Scientist: The target is an EF-Tu-like domain-containing protein from the Patescibacteria group, possibly a single domain of it: MVEKKETTPGEEIGKVIHYFGKAMVAVVRLTGNLAVGDTVKIMRDEEEREEKVESMQVDHQPVESGKAGDEVAIKVSSPTKEGAVVYKIA

The starting binder is a nanobody: QVQLVESGGGLVQPGGSLRLSCAASGFTFDDSDMGWYRQAPGKQRELVARFYDDGNTRYADSVKGRFTISGDNAKNTVYLQMNSLKPEDTAVYYCNAAQLPFSGPLKVEEYWGQGTQVTVSS

Modelled complex:
Amino acid sequence: MVEKKETTPGEEIGKVIHYFGKAMVAVVRLTGNLAVGDTVKIMRDEEEREEKVESMQVDHQPVESGKAGDEVAIKVSSPTKEGAVVYKIA
Amino acid sequence: QVQLVESGGGLVQPGGSLRLSCAASGFTFDDSDMGWYRQAPGKQRELVARFYDDGNTRYADSVKGRFTISGDNAKNTVYLQMNSLKPEDTAVYYCNAAQLPFSGPLKVEEYWGQGTQVTVSS
């Protein structure tokens, strides 16, 4: 099994524009669709992580999905810095 | 309890400037954002500018280059410097603050000021 590919892990659907470090919440500006239950890969430089989207907010309100142009807040399991690229993989 | 107090609104001629302030009490800047929204009669409330707790900012396209948001974490205060004001900037401007809790499901605690009127008219 290939350890790691240099190709993108899926469809790019956004970029992290802010990170709340204590709450561990990333704000993602979407360029594609994302829904609660989707799995994303978040990549910056040489770091990559998978996160399952268990909840989402747009403009501080809970939503079940987001679309291009939305800024969505999602809970993440590890530090996630501004500039990271978000890909949908499932 | 969180309270947001806006100040600095008023009547100004086109091309003029105003500086809005919003002081928060009972609120800490950690894992928060503060910002300014505005609502003109008959229109939906819209984001004007947002200030994140790390100093990052966002602006509505209609105000970029004319308005500047800034913050003073030590005073729990954000400011909106409004330059080159136009009649279409006339609105009630509301301070908004949002705080994220450290644990549990994603829940944002959101707070609003009472609003301050800005009128740009000859």

Where do they meet?

Colleague: On target strands carrying His18, Phe20, Val25, Gln57 and Lys75, and loops carrying Lys22 and His60. All three of the binder's variable loops, the CDRs, take part. Numbering runs sequentially along each chain, without an antibody scheme. Every structure and outcome here is computed, and none is measured in an assay.

Scientist: In the first trial, is there any binding benefit from changing the binder's glycine 104 to arginine?

Colleague: None; it's a predicted liability. Gly104, in CDR3, makes a backbone hydrogen bond to target Lys75. The variant has no reliable docked position, so the cause is unclear. The starting design remains the running best.

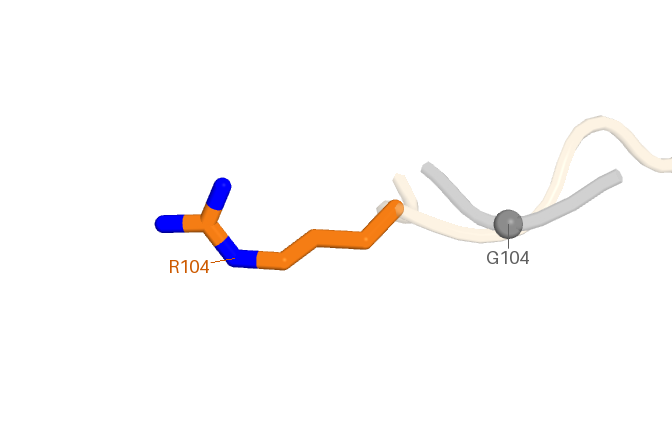
Glycine 104 to arginine, overlaid on the earlier pose, with the old side chain gray, the new orange, and no target residue (blue in these close-ups) near enough to draw. Only one of the repeated predictions is pictured each time, with dashes for its possible hydrogen bonds; only those that persist from model to model count as bonds in the text.

Scientist: What happens to binding with aspartate 31 to leucine and asparagine 56 to serine?

Colleague: It likely goes down. Asp31 in CDR1 hydrogen-bonds to the target backbone at Gly21, Lys22 and Ala23, which leucine's side chain cannot do. Asn56 in CDR2 bonds to target Glu82, perhaps beyond serine's reach. The variant's placement is uncertain, and either substitution could be responsible.

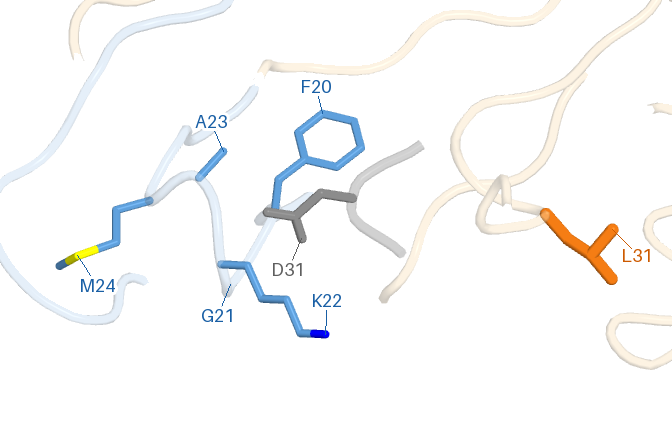
Aspartate 31 to leucine, overlaid on the earlier pose, beside target Phe20 through Met24.

Scientist: Does aspartate 31 to glycine with aspartate 53 to glycine enhance binding?

Colleague: No, it reduces predicted binding, and no dependable complex emerges. The glycines remove both Asp31's grip on the target loop and the CDR2 side chain that bonds to target His18. They may also loosen the binder's loops.

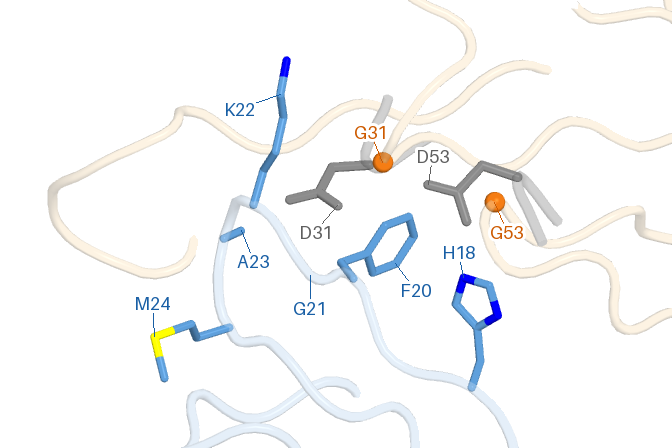
Aspartates 31 and 53 to glycine, with target His18 and Phe20 through Met24.

Scientist: Assess whether serine 32 to glycine with glycine 104 to arginine damages binding.

Colleague: It does; predicted binding suffers. Ser32 in CDR1 only grazes target Phe20, and the new contacts can't be established. The arginine already hurts this design alone, so we learn little about position 32.

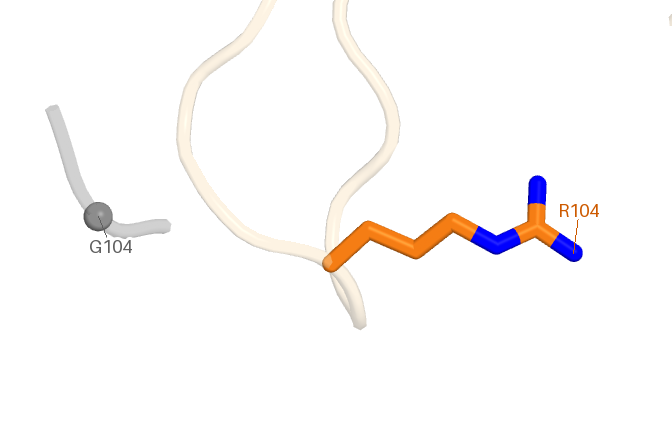
Glycine 104 to arginine, overlaid on the earlier pose, with no target residue within drawing range.

Scientist: Describe the change in predicted affinity from phenylalanine 102 to asparagine with valine 108 to tyrosine.

Colleague: Predicted affinity falls. In CDR3, Phe102 rests against target Lys22 and Val108 against target His60. Asparagine gives up a broad nonpolar surface, and tyrosine may crowd the histidine, but without a trustworthy pose both are guesses.

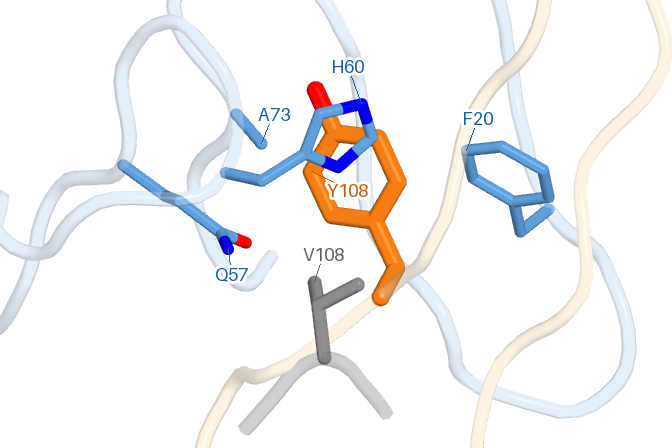
Valine 108 to tyrosine, with target Phe20, Gln57, His60 and Ala73.

Scientist: Any benefit from tyrosine 52 to phenylalanine with proline 101 to leucine?

Colleague: None; the pair is a predicted liability. Tyr52 in CDR2 lies against target His18 and Phe20, while Pro101 in CDR3 skims target Ala23 and Lys75. The variant doesn't dock convincingly, so I can't separate losing the hydroxyl from losing proline's rigidity.

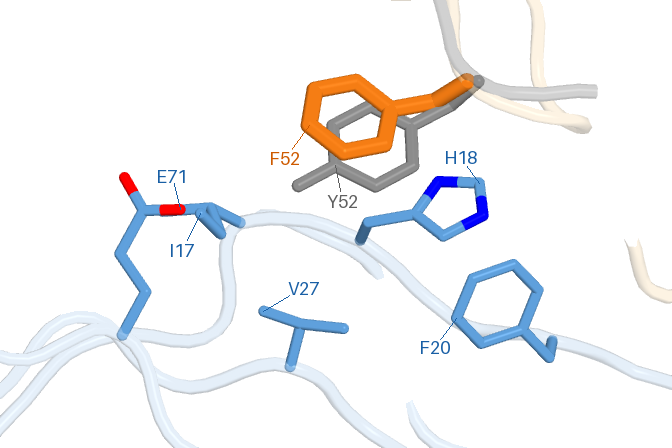
Tyrosine 52 to phenylalanine, overlaid on the earlier pose, near target His18, Phe20 and Glu71.

Scientist: What happens with aspartate 30 to phenylalanine and arginine 58 to tyrosine?

Colleague: Binding likely goes down, and the pose becomes doubtful. Asp30 in CDR1 forms a salt bridge with target Lys22, and Arg58 in CDR2 forms one with target Glu71. Neutral rings can replace neither, which may explain the loss.

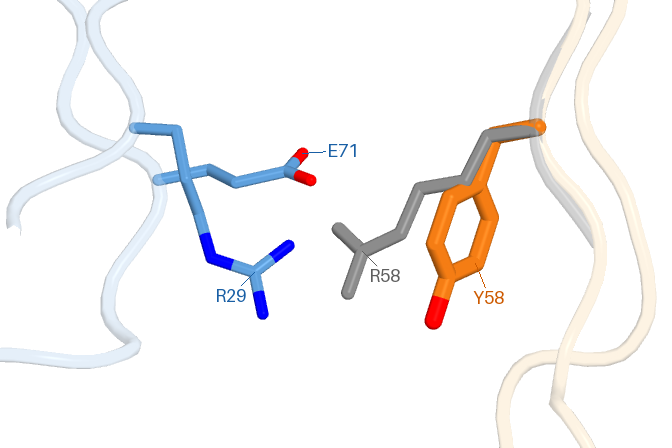
Arginine 58 to tyrosine, overlaid on the earlier pose, with target Arg29 and Glu71.

Scientist: Does glycine 104 to leucine enhance binding?

Colleague: No, it reduces predicted binding and leaves the docking unresolved. Perhaps CDR3, as it stands, needs glycine's flexibility to make its backbone bond to target Lys75.

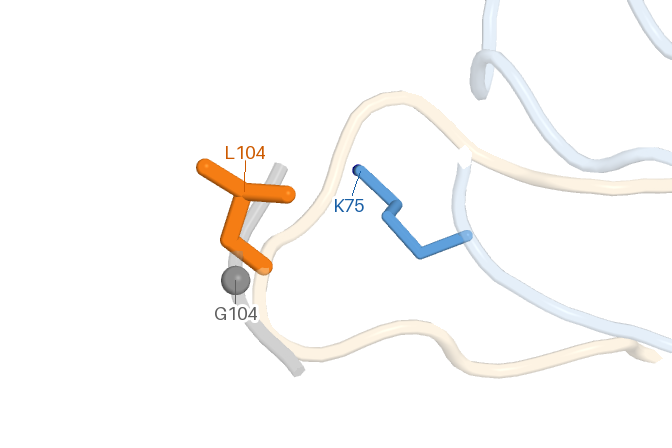
Glycine 104 to leucine, with target Lys75.

Scientist: Assess whether phenylalanine 102 to tyrosine damages binding.

Colleague: It doesn't; predicted binding is about the same. Either ring leans on target Lys22, and the hydroxyl finds no evident partner. The starting design is still the running best.

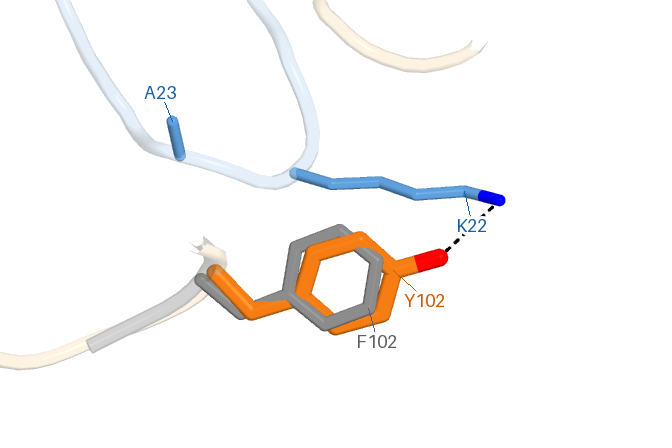
Phenylalanine 102 to tyrosine, with target Lys22 and Ala23.

Scientist: How does predicted affinity change with serine 32 to alanine and leucine 100 to tyrosine?

Colleague: It rises, making this the running best. Leu100 in CDR3 touches target Phe20, Ala23 and Val25; tyrosine trades Ala23 for Ala73. Binder Leu106 gains contact with target Ser55 but loses its backbone bond to Gln57. Ala32, like serine, just brushes target Phe20. A ring plausibly covers this nonpolar patch better, though neither substitution is isolated.

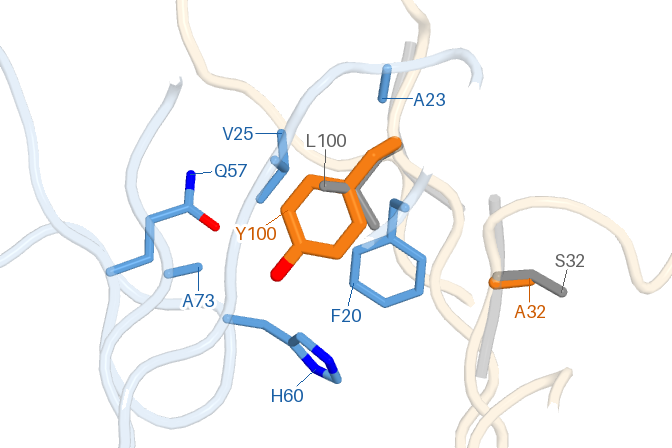
Leucine 100 to tyrosine and serine 32 to alanine, with target Phe20, Val25 and Ala73.

Scientist: Any benefit from aspartate 33 to serine with arginine 58 to tyrosine?

Colleague: None; it's a large predicted liability. Ser33 in CDR1 loses aspartate's hydrogen bond to target His60. Tyr58 still touches target Glu71, but without the salt bridge, and binder Arg50 loses its bridge to target Asp59. New hydrogen bonds from binder Tyr37 and Tyr100, to target Asp59 and Gln57 respectively, apparently don't compensate.

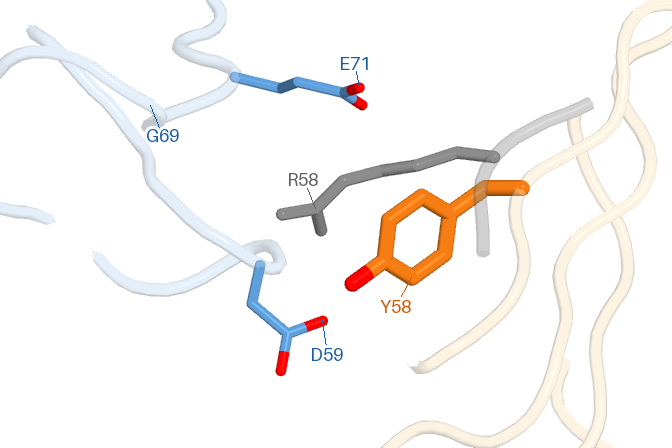
Arginine 58 to tyrosine, with target Asp59, Gly69 and Glu71.

Scientist: What happens with proline 101 to leucine alone?

Colleague: Binding likely goes up, and this becomes the running best. Both residues only skim target Ala23 and Lys75, so contacts don't explain it. Freeing the backbone beside binder Tyr100 might help. The earlier pairing with phenylalanine 52 used a different background, so it doesn't settle that substitution's effect.

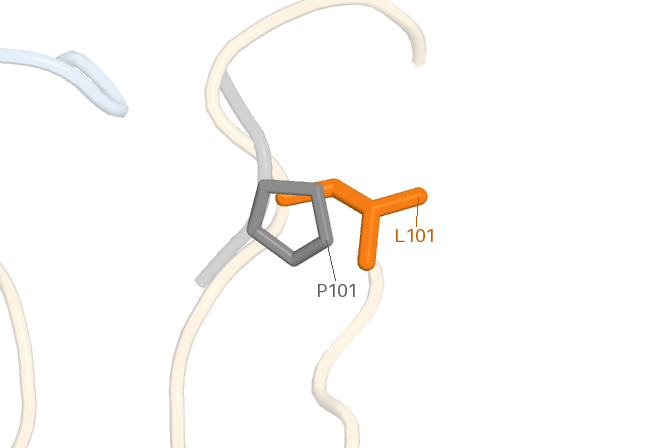
Proline 101 to leucine, with no target residue near enough to draw.

Scientist: Does aspartate 54 to threonine with tyrosine 100 to serine enhance binding?

Colleague: No, predicted binding drops sharply, with no credible pose. Asp54 in CDR2 hydrogen-bonds to target His18, although it sits near the like-charged target Glu82. Threonine removes that repulsion but may lose the bond, while serine is probably too small to cover target Phe20, Val25 and Ala73.

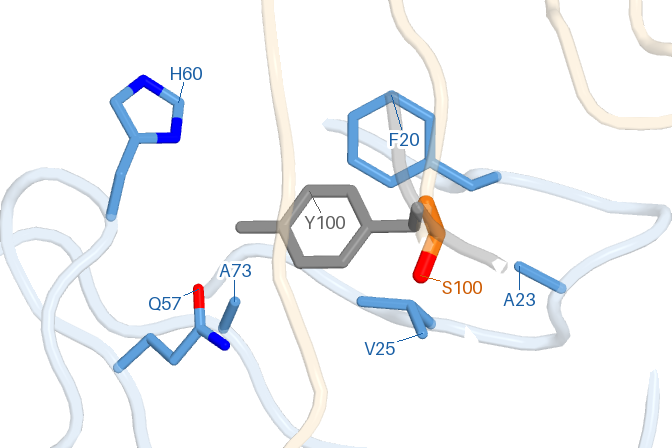
Tyrosine 100 to serine, with target Phe20, Val25 and Ala73.

Scientist: Assess whether aspartate 31 to tyrosine with alanine 98 to asparagine damages binding.

Colleague: It does; predicted binding suffers badly, and the placement is unreliable. Tyrosine is unlikely to reproduce Asp31's bonds to the target backbone. Ala98 in CDR3 sits against target His60, where asparagine may not fit.

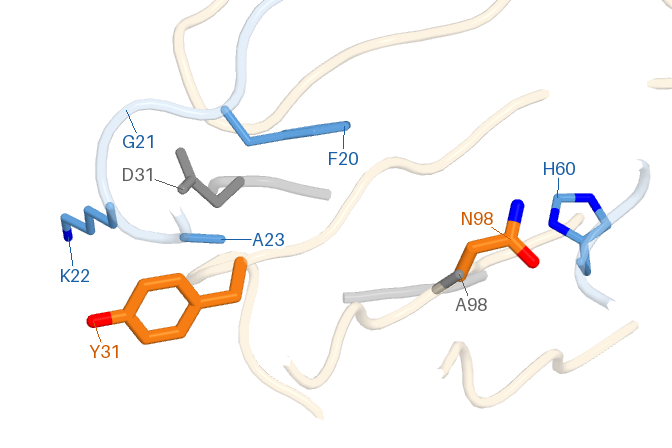
Aspartate 31 to tyrosine and alanine 98 to asparagine, with target Phe20 through Ala23 and His60.

Scientist: Describe the change from tyrosine 100 to tryptophan with glycine 104 to arginine.

Colleague: Predicted affinity rises, giving a new running best. Trp100 keeps target Phe20, Val25 and Ala73 and extends to Gln57 and His60. Arg104 gives up glycine's backbone bond, but lies along target Lys75 and forms a salt bridge with target Glu54. Binder Phe102 moves from target Lys22 to Met24 and Lys75, and binder Asp53 meets target Phe20.

This arginine hurts the starting design, so the changes at 100 and 101 may let the loop accommodate it. Its own share of the gain is unknown.

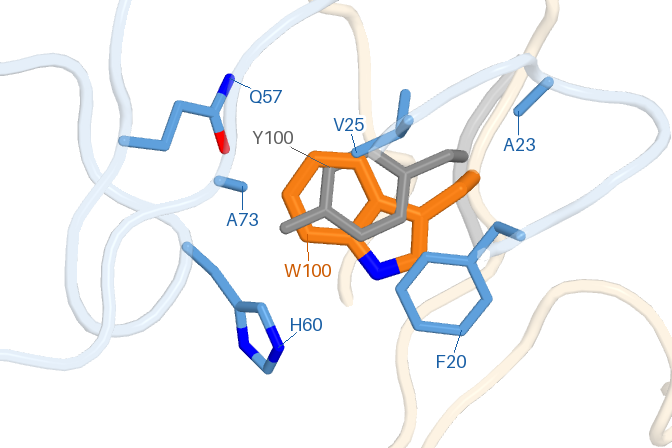
Tyrosine 100 to tryptophan, with target Phe20, Val25, Gln57, His60 and Ala73.

Scientist: Any benefit from aspartate 31 to leucine with lysine 107 to arginine?

Colleague: None; it's a severe predicted liability, with no settled pose. Lys107 in CDR3 has only glancing contact with target Gln57, and arginine keeps its charge. I suspect the loss of Asp31's hydrogen bonds, since every variant replacing it fares worse, though always alongside another substitution.

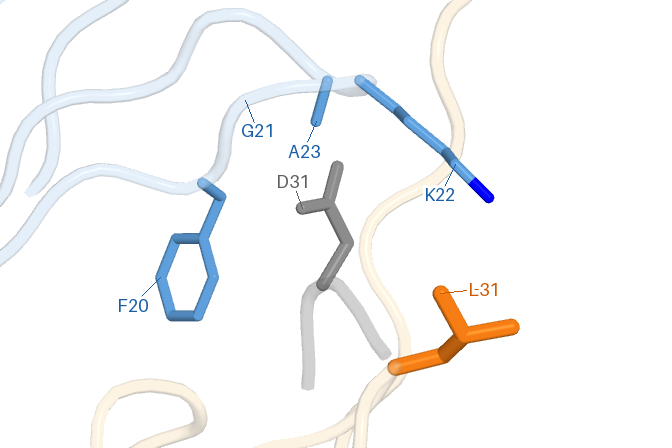
Aspartate 31 to leucine, overlaid on the earlier pose, beside target Phe20 through Ala23.

Scientist: What happens with tyrosine 52 to phenylalanine and alanine 98 to proline?

Colleague: Binding likely goes down steeply. Phe52 still meets target His18 and Phe20, and Pro98 still meets target His60. The losses lie elsewhere: binder Asp33's bond to His60, Arg50's bridge to target Asp59 and Arg58's contact with target Ile17. Binder Asp30 gains some packing against target Lys22. Proline may distort CDR3, but the missing hydroxyl could also matter.

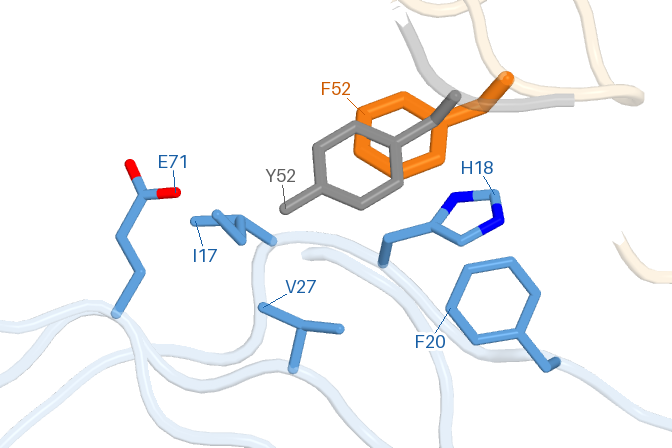
Tyrosine 52 to phenylalanine, with target Ile17, His18, Phe20, Val27 and Glu71.

Scientist: Does arginine 50 to serine with asparagine 96 to serine enhance binding?

Colleague: No, it reduces predicted binding. Arg50 in CDR2 pairs with target Asp59, and Asn96 in CDR3 hydrogen-bonds to target His60. Neither serine keeps a lasting contact, presumably being too short. A new bond from binder Tyr52 to target Glu71 seems insufficient compensation.

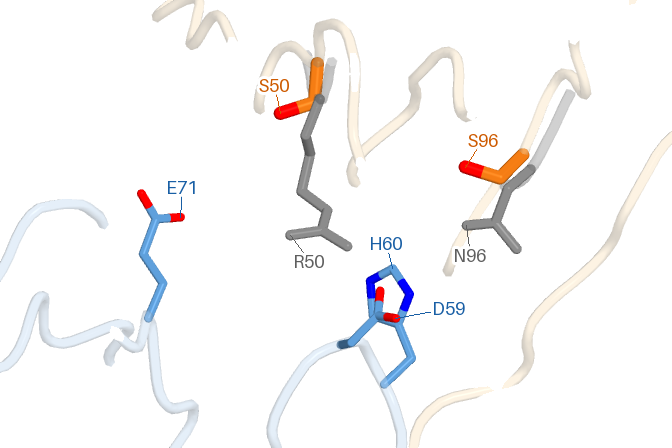
Arginine 50 and asparagine 96 to serine, with target Asp59, His60 and Glu71.

Scientist: Assess whether glutamate 110 to glutamine damages binding.

Colleague: It doesn't; predicted binding is essentially stable. In CDR3, Glu110 hydrogen-bonds to target His60 and Gln61. Glutamine keeps His60 and bonds to its backbone in place of Gln61, while binder Asp53 slips off target Phe20. The charge seems dispensable, and the running best stays.

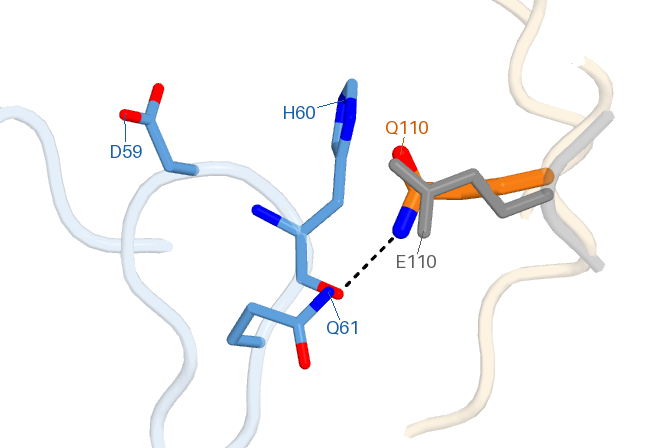
Glutamate 110 to glutamine, with target Asp59, His60 and Gln61.

Scientist: Which design is best overall?

Colleague: The one carrying serine 32 to alanine, leucine 100 to tryptophan, proline 101 to leucine and glycine 104 to arginine. It is predicted to bind far better than the start, with a confidently modelled interface: QVQLVESGGGLVQPGGSLRLSCAASGFTFDDADMGWYRQAPGKQRELVARFYDDGNTRYADSVKGRFTISGDNAKNTVYLQMNSLKPEDTAVYYCNAAQWLFSRPLKVEEYWGQGTQVTVSS

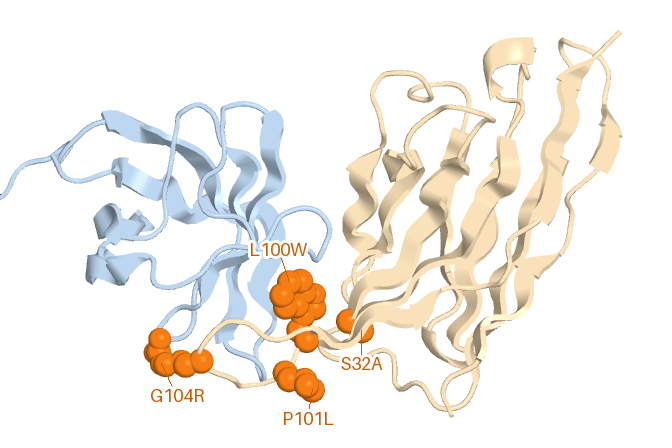
The final complex, with the target pale blue, the binder pale orange and the side chains differing from the start as orange spheres.

Scientist: So what does this target want from a binder?

Colleague: The predictions favor a large aromatic at binder position 100, over target Phe20, Val25 and Ala73, with nonpolar Leu106 nearby and a ring at 102. They favor leucine over proline at 101, and accept arginine at 104, reaching target Glu54, only in the remodelled loop.

Around that core, they favor keeping the polar partners: binder Asp30 and Asp31 for the target's Lys22 loop, Asp53 and Asp54 for His18, Arg50 for Asp59, and Arg58 for Glu71. Target His60 is served by binder Asp33, Asn96, a small Ala98, and glutamate or glutamine at 110.

They discourage shrinking position 100, dropping Tyr52's hydroxyl, or swapping those polar anchors for short or nonpolar side chains. Those warnings come from paired substitutions, so each position's individual weight remains uncertain.